Biochemist: The starting design is a 70-residue minibinder against the virulence transcriptional regulatory protein PhoP from a Flavobacteriales bacterium.

The target sequence, possibly a single domain, is: MPHVVLLEDDALVRTLLTRRMLENRWQVTALADARSLDILLRQGLPDLIVVDIGLPHLDGLTVVEDLRARGITVPVLVLTAYDQPHLIAAVRGAGADDLVQKPCDHEVLIERMQRLMAA

The binder starts as: PPLSPGEAEREEYRRRKALARELIGLLKREVAGKSPVVLAKLNAKLAELDRGEILPDKAVEEAIALVDNN

Co-folded model of the target and the binder:
């Protein structure tokens, strides 16, 4: 059973995404902030990490950069409410594997997540 | 182009209302065929939300409590 870690500080978005992932029969660990992520990863690596950079934006990118600097190669999908080109480049430069703009079609998001976990 | 403060507030409300409706719809699917009482309460919560009688985030909080407590 795939295990997804979701980092999203907006309780409404976090709850909605968690429920959609559970509907797909995935194990989901949802975090409101990045401080808990390190502890969680020491207990075992998930199959996918989803990061909303709508947390003070730099904190989300810093999370991805830190993961890659530590040699963690777990796929990372970034959620963003923004479509600015330099943000997209920064997300890719930080080491993210895919980027999805919010709001997004649930089916599109699930497909993107499945593709990343299958790679 | 940037929205005025009043337009931004109305747009954010509509966005959160749409998210709340989506989440409550998902909860209804989870209880469908299992708990007609909870389903009826979720439908009542949607009606409150649609009428603007409850804020979207509060409606979601109450809807989750209905499902988790049953």
């Amino acid at each position: 059973m795939p295990h997804v870690v979701l980092l999203e500080d907006d309780a409404l978005v976090r709850t909605l995404l968690t429920r959609r992932m559970l509907e797909n029969r995935w194990q989901v660990t949802a975090l409101a902030d990045a401080r808990s992520l390190d502890i969680l990863l020491r207990q075992g690596l998930p199959d996918l990490i989803v990061v909303d950079i709508g947390l003070p934006h730099l904190d989300g990118l810093t999370v991805v950069e830190d993961l890659r600097a530590r040699g963690i190669t777990v796929p990372v999908l970034v959620l963003t409410a923004y479509d600015q080109p330099h943000l997209i480049a920064a997300v890719r430069g930080a080491g993210a594997d895919d980027l999805v703009q919010k709001p997004c079609d649930h089916e599109v998001l699930i497909e993107r997540m499945q593709r990343l976990m299958a790679a | 182009p940037p929205l005025s403060p009043g337009e931004a507030e109305r747009e954010e409300y509509r966005r959160r209302k749409a998210l709340a409706r989506e989440l409550i719809g998902l909860l209804k699917r989870e209880v469908a065929g299992k708990s007609p009482v909870v389903l009826a309460k979720l439908n009542a919560k949607l009606a409150e939300l649609d009428r603007g009688e409850i804020l979207p985030d509060k409606a979601v909080e109450e809807a989750i409590a209905l499902v988790d407590n049953n």

How does it sit?

Structural biologist: All structures and binding outcomes here are computed, not measured. The binder lays its first and third helices against a mostly helical patch. Its Leu19, Leu23, Leu26, Leu27 and Val60 cover the target's Leu12, Thr15, Leu16, Arg19 and Arg20. Around them, salt bridges join binder Arg16 to target Asp10, binder Glu22 to target Arg20, binder Arg29 to target Glu23, and binder Glu30 and Asp68 to target Arg19. Each step is compared with the template, meaning the best design so far.

Biochemist: In the binder's first helix, Arg15 grazes target Asp10. Does changing arginine 15 to tyrosine leave less affinity?

Structural biologist: No, predicted affinity is far higher, and this becomes the template. Tyr15 brushes the target's Val13, Lys102 and Pro103, while binder Glu22 gains contact with target His106, and binder Leu23 with target Arg19. The ring may suit this partly nonpolar edge and help seat the helix.

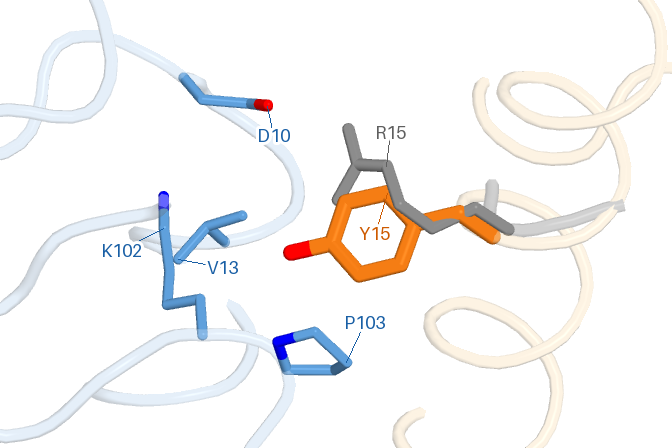
Arginine 15 to tyrosine, with the old side chain gray, the new one orange, and target Asp10, Val13, Lys102 and Pro103 blue. The close-ups each come from a single predicted structure, whose polar contacts are dashed; some don't hold up in repeat predictions, and the text doesn't count them.

Biochemist: Val60, in the binder's third helix, rests on target Leu12. If we change valine 60 to isoleucine, does the binder hold on differently?

Structural biologist: Yes, it is predicted to lose much of its hold, so valine stays. Ile60 still meets target Leu12, and the contacts don't explain the loss. Perhaps there is little room for an extra carbon.

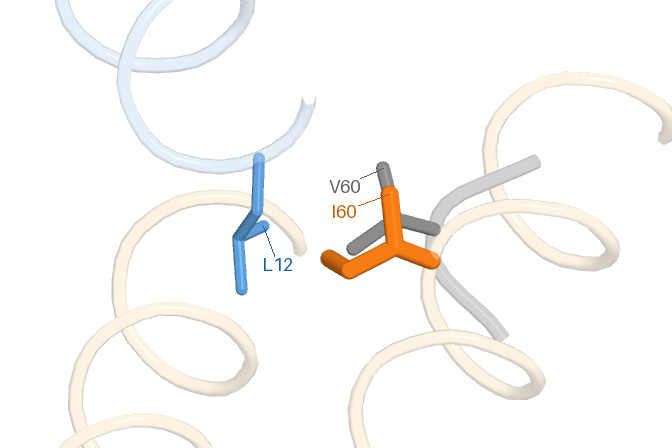
Valine 60 to isoleucine, beside target Leu12.

Biochemist: Glu30, in the binder's first helix, forms a salt bridge with target Arg19. Which way does binding move with glutamate 30 to glutamine?

Structural biologist: Sharply downward, in the prediction. Gln30 makes a hydrogen bond to that arginine, but binder Leu23, Leu26 and Asp68 lose their contacts with it, while Leu26 picks up target Leu16. The negative charge probably holds the arginine where its other partners can reach it.

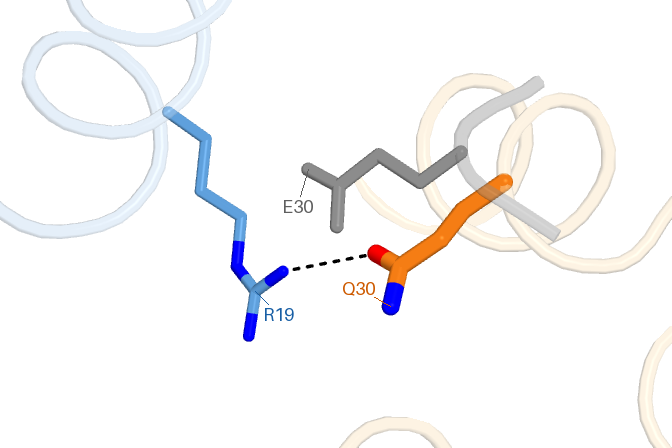
Glutamate 30 to glutamine, beside target Arg19.

Biochemist: Next door, binder Arg29 pairs with target Glu23 but lies near the positive target Arg20. Should arginine 29 to glutamate keep, gain or lose binding?

Structural biologist: It is expected to lose binding. Although binder Glu22 gains packing against target Arg20, Glu29 now faces a like charge in target Glu23. Trading a salt bridge for that repulsion seems to outweigh any relief from separating the arginines.

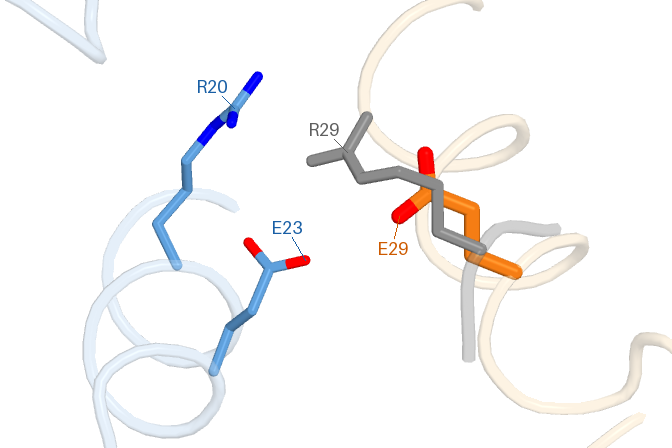
Arginine 29 to glutamate, with target Arg20 and Glu23.

Biochemist: Arg16, in the binder's first helix, bridges to target Asp10 and leans on target Leu12. Does arginine 16 to aspartate retain less affinity than the template?

Structural biologist: Yes, far less is predicted. The variant cannot be placed reliably on the target, so its contacts are unknown. A short acidic side chain would plausibly give up both interactions and repel target Asp10.

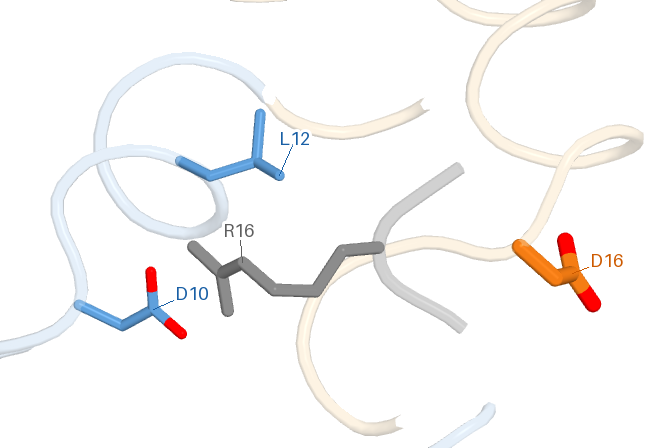
Arginine 16 to aspartate, laid onto the template's pose, with target Asp10 and Leu12.

Biochemist: Further along that helix, binder Leu23 nestles against the target's Thr15, Leu16 and Arg19. Does leucine 23 to alanine alter the grip?

Structural biologist: Yes, the modelled grip is much weaker. Ala23 reaches only target Leu16. New contacts from binder Asp57 to target Leu12 and binder Ile64 to target Thr15 don't compensate, probably because alanine leaves a hollow in the middle of the interface.

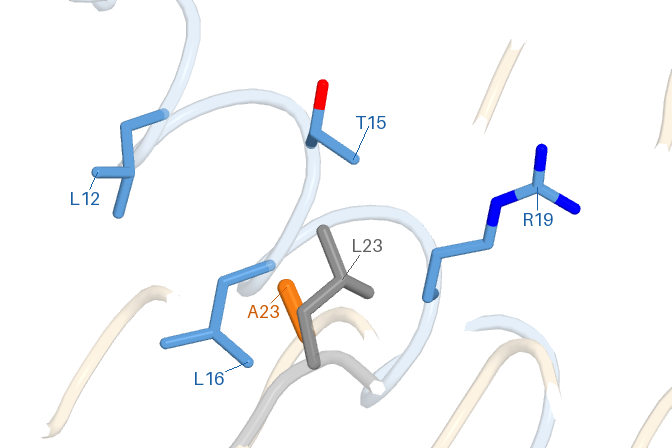
Leucine 23 to alanine, among target Leu12, Thr15, Leu16 and Arg19.

Biochemist: Ile64, in the binder's third helix, just reaches target Thr15 and Arg19. In which direction does isoleucine 64 to valine take binding?

Structural biologist: Upward: predicted binding improves, and Val64 joins Tyr15 in the template. Valine skims the same two residues, and binder Asp57 now lies near the like charge of target Asp10. Neither explains the gain, though a smaller side chain may let the helix settle more comfortably.

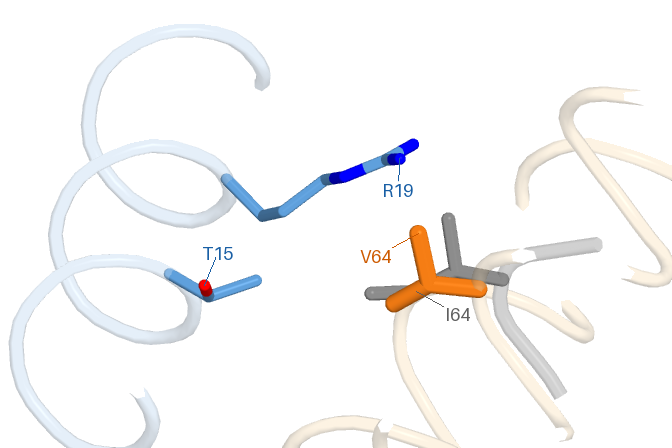
Isoleucine 64 to valine, with target Thr15 and Arg19.

Biochemist: Binder Glu30 now lies against target Arg19 as well as pairing with its charge. Is glutamate 30 to tryptophan expected to keep, gain or lose binding?

Structural biologist: A large loss is expected, and no trustworthy pose emerges. Tryptophan can stack on arginine in principle, but with glutamine also faring badly, this position appears to need the negative charge.

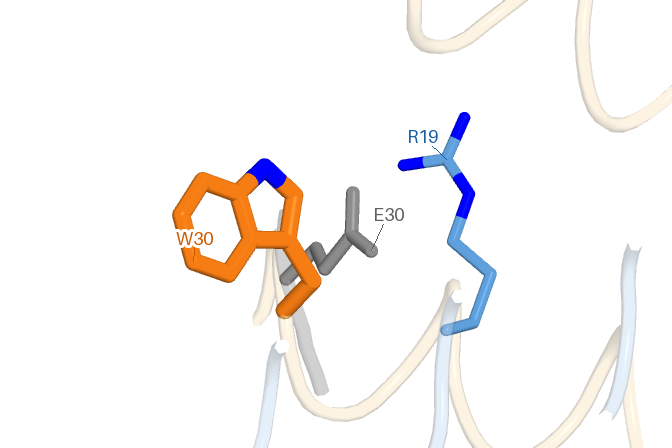
Glutamate 30 to tryptophan, beside target Arg19.

Biochemist: Back at binder Val60, which rests on target Leu12, does valine 60 to alanine leave less affinity?

Structural biologist: No, computed affinity rises, and Ala60 enters the template. It makes only glancing contact with target Leu12. Given the earlier isoleucine result, a small side chain seems to matter more here than direct packing.

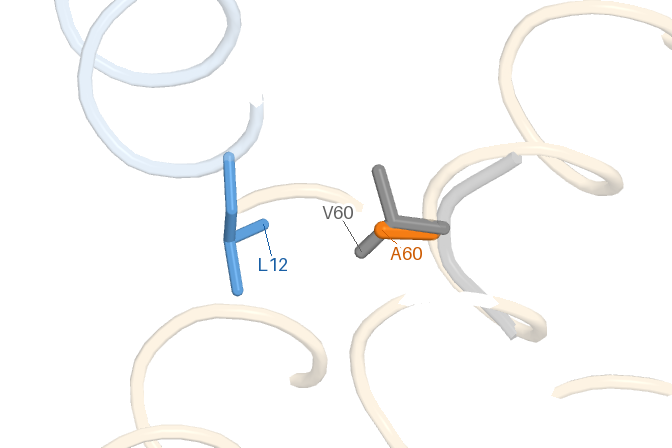
Valine 60 to alanine, beside target Leu12.

Biochemist: Binder Arg29 still pairs with target Glu23, close to target Arg20. If we change arginine 29 to lysine, is the hold any different?

Structural biologist: Not really; it is predicted to be about the same, and the template keeps arginine. Lys29 preserves the salt bridge without approaching target Arg20. Set beside the glutamate step, this suggests that positive charge counts for more than the exact shape.

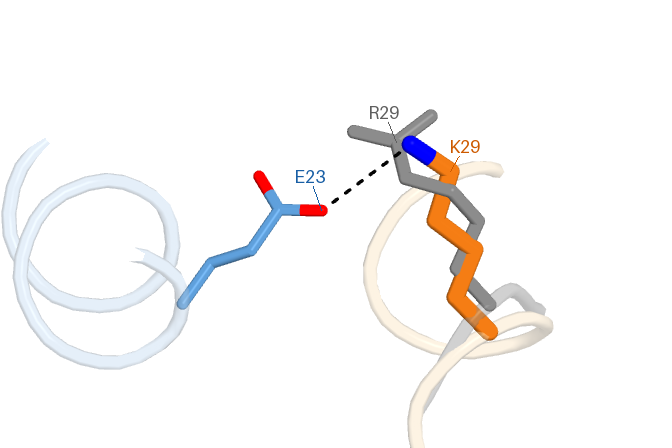
Arginine 29 to lysine, beside target Glu23.

Biochemist: Asp68, in the binder's third helix, makes the other salt bridge to target Arg19. Which way does binding go with aspartate 68 to leucine?

Structural biologist: Downward: modelled binding deteriorates. Leu68 hardly reaches the arginine, and so slight a nonpolar contact probably cannot replace a charge pair.

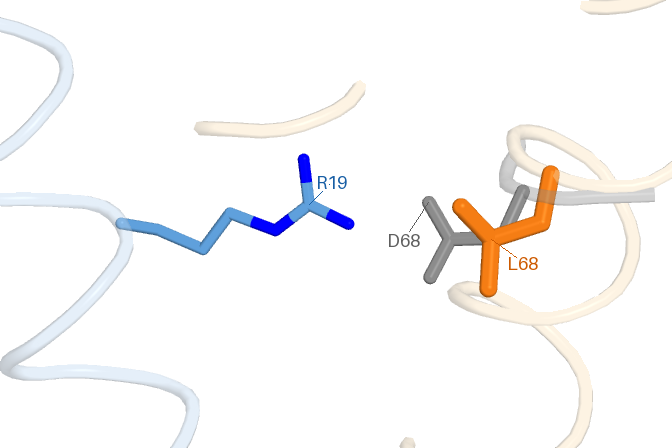
Aspartate 68 to leucine, beside target Arg19.

Biochemist: In the same helix, binder Asp57 sits near another acid, target Asp10. Should aspartate 57 to alanine keep, gain or lose binding?

Structural biologist: It is predicted to lose binding, so aspartate stays. Ala57 has no lasting contact with the target. Removing a repulsion might seem helpful, and the contacts don't account for the result.

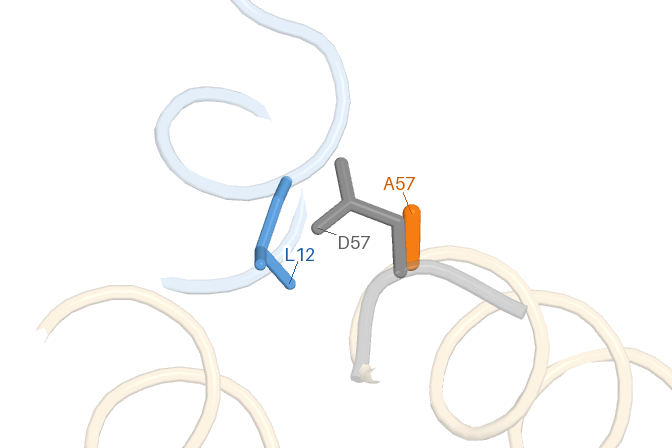
Aspartate 57 to alanine, with target Leu12.

Biochemist: Glu22, in the binder's first helix, touches target Leu16 and His106, hydrogen-bonds to that histidine and forms a salt bridge with target Arg20. Does glutamate 22 to phenylalanine retain less affinity?

Structural biologist: Yes, much less, as computed. Phe22 keeps the packing against both residues but makes neither polar bond, and binder Asp57 no longer sits near target Asp10. The salt bridge and hydrogen bond together seem to supply something that packing cannot.

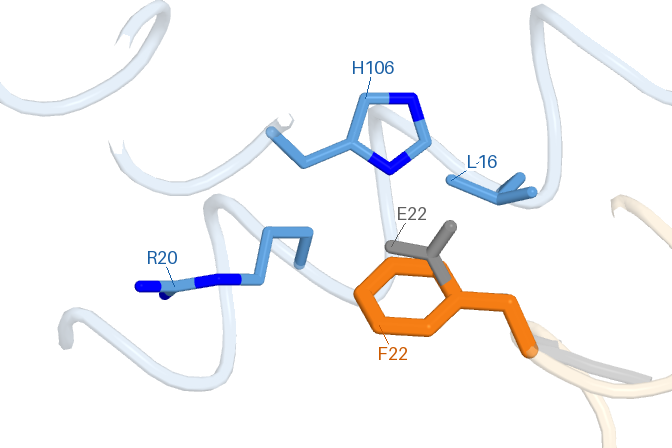
Glutamate 22 to phenylalanine, with target Leu16, Arg20 and His106.

Biochemist: In the current template, binder Tyr15 lies against target Pro103. Does tyrosine 15 to glutamine make the binder hold differently?

Structural biologist: Yes, its predicted hold weakens. Gln15 finds no stable partner, and binder Leu23 loses touch with target Arg19. A flexible amide is probably a poor substitute for a flat ring against proline.

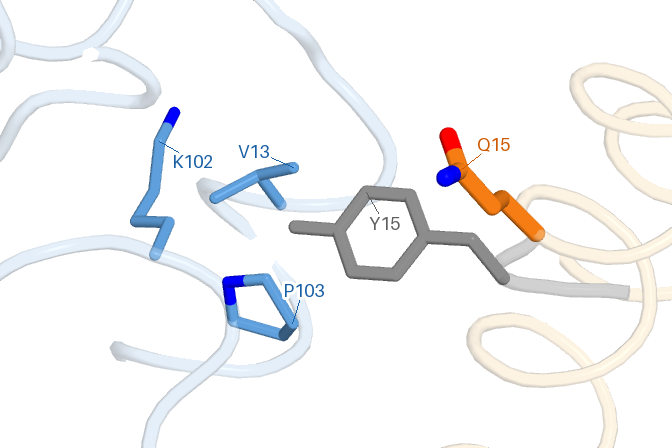
Tyrosine 15 to glutamine, with target Val13, Lys102 and Pro103.

Biochemist: Pro1, in the loop that opens the binder, has no regular contact with the target. Where does proline 1 to serine move binding?

Structural biologist: In neither direction, by prediction, and the template keeps proline. Ser1 also stays clear of the target, presumably too far away to matter.

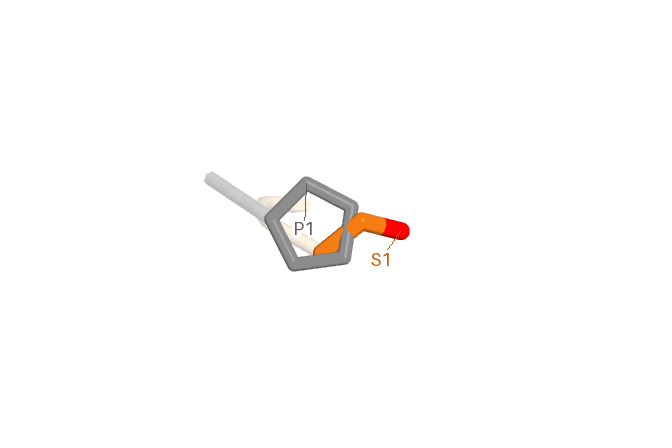
Proline 1 to serine, with no target residue close enough to draw.

Biochemist: Returning to binder Tyr15 on target Pro103, would tyrosine 15 to isoleucine keep, gain or lose binding?

Structural biologist: A loss is expected. Ile15 makes no persistent contact, and binder Glu22 loses its packing against target His106. Being nonpolar is apparently not enough; the ring's reach or shape may be needed.

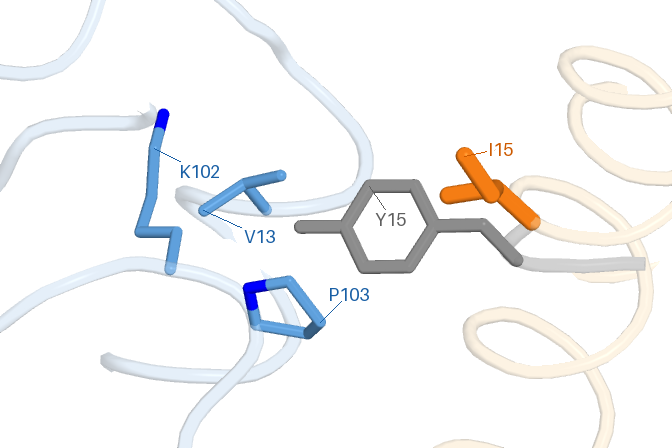
Tyrosine 15 to isoleucine, with target Val13, Lys102 and Pro103.

Biochemist: Changing tyrosine 15 to arginine replaces that ring on target Pro103 with the starting residue. Does it leave less affinity than the template?

Structural biologist: Yes, predicted affinity falls. Arg15 only grazes target Asp10, binder Leu19 loses contact with target Leu16, and binder Asp57 is no longer near target Asp10. Tyrosine seems to remain useful even with the smaller residues in the third helix.

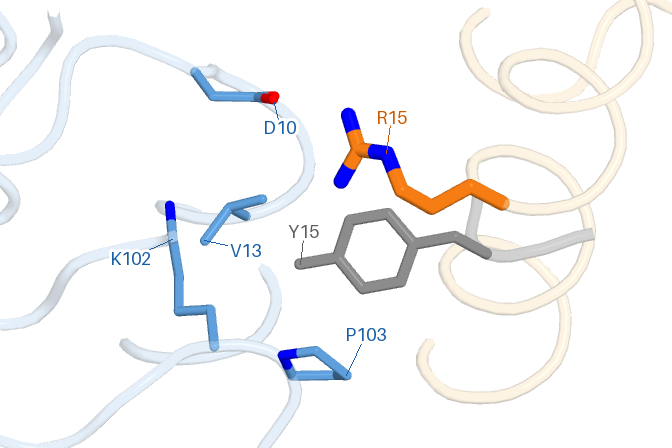
Tyrosine 15 to arginine, with target Asp10, Val13, Lys102 and Pro103.

Biochemist: Ala20, in the binder's first helix, lightly touches target Leu12. With alanine 20 to valine, is the hold any different?

Structural biologist: Not really; the modelled hold is about the same, so alanine stays. Val20 sits more fully against target Leu12, and binder Asp57 is no longer close to target Asp10. Extra packing may add little because binder Arg16 and Leu19 already cover that leucine.

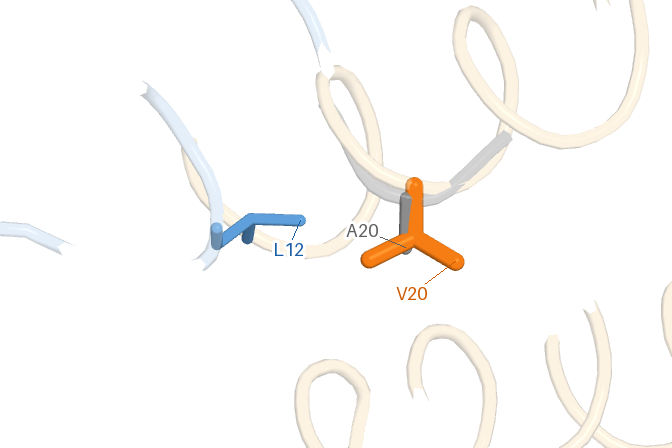
Alanine 20 to valine, beside target Leu12.

Biochemist: Which design comes out best overall?

Structural biologist: The one combining arginine 15 to tyrosine, isoleucine 64 to valine and valine 60 to alanine. It is predicted to bind far better than the start, with a confidently modelled interface.

Its sequence is: PPLSPGEAEREEYRYRKALARELIGLLKREVAGKSPVVLAKLNAKLAELDRGEILPDKAAEEAVALVDNN

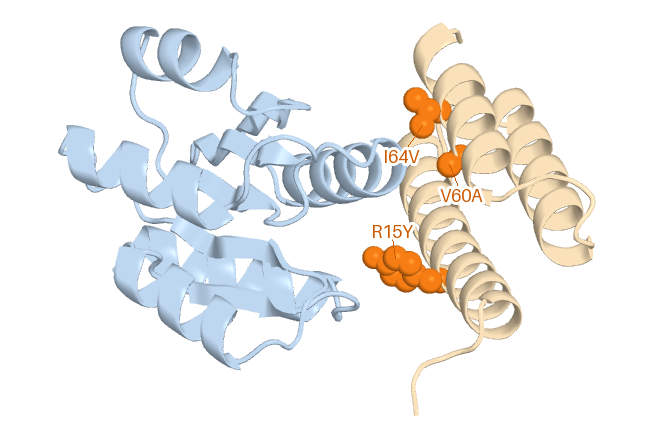
The whole final complex, with the target pale blue, the binder pale orange and the side chains that differ from the start as orange spheres.

Biochemist: What does this target want from a binder?

Structural biologist: The predictions favor a leucine core ringed by matching charges. Binder Leu23 needs its bulk against the target's Thr15, Leu16 and Arg19. Binder Leu19, Leu26 and Leu27 extend that surface, though no step tests them.

Around the core, they favor acids at binder positions 30 and 68 for target Arg19, glutamate at binder position 22 for target Arg20 and His106, arginine at binder position 16 for target Asp10, and arginine or lysine at binder position 29 for target Glu23. They also prefer binder Tyr15 against target Pro103, and the smaller Ala60 and Val64 on the binder's third helix.

They argue against neutralizing or reversing those charge pairs, hollowing out the core, adding bulk at binder position 60, or giving up the tyrosine ring. Even binder Asp57, despite the like charge nearby, is predicted to serve better than alanine.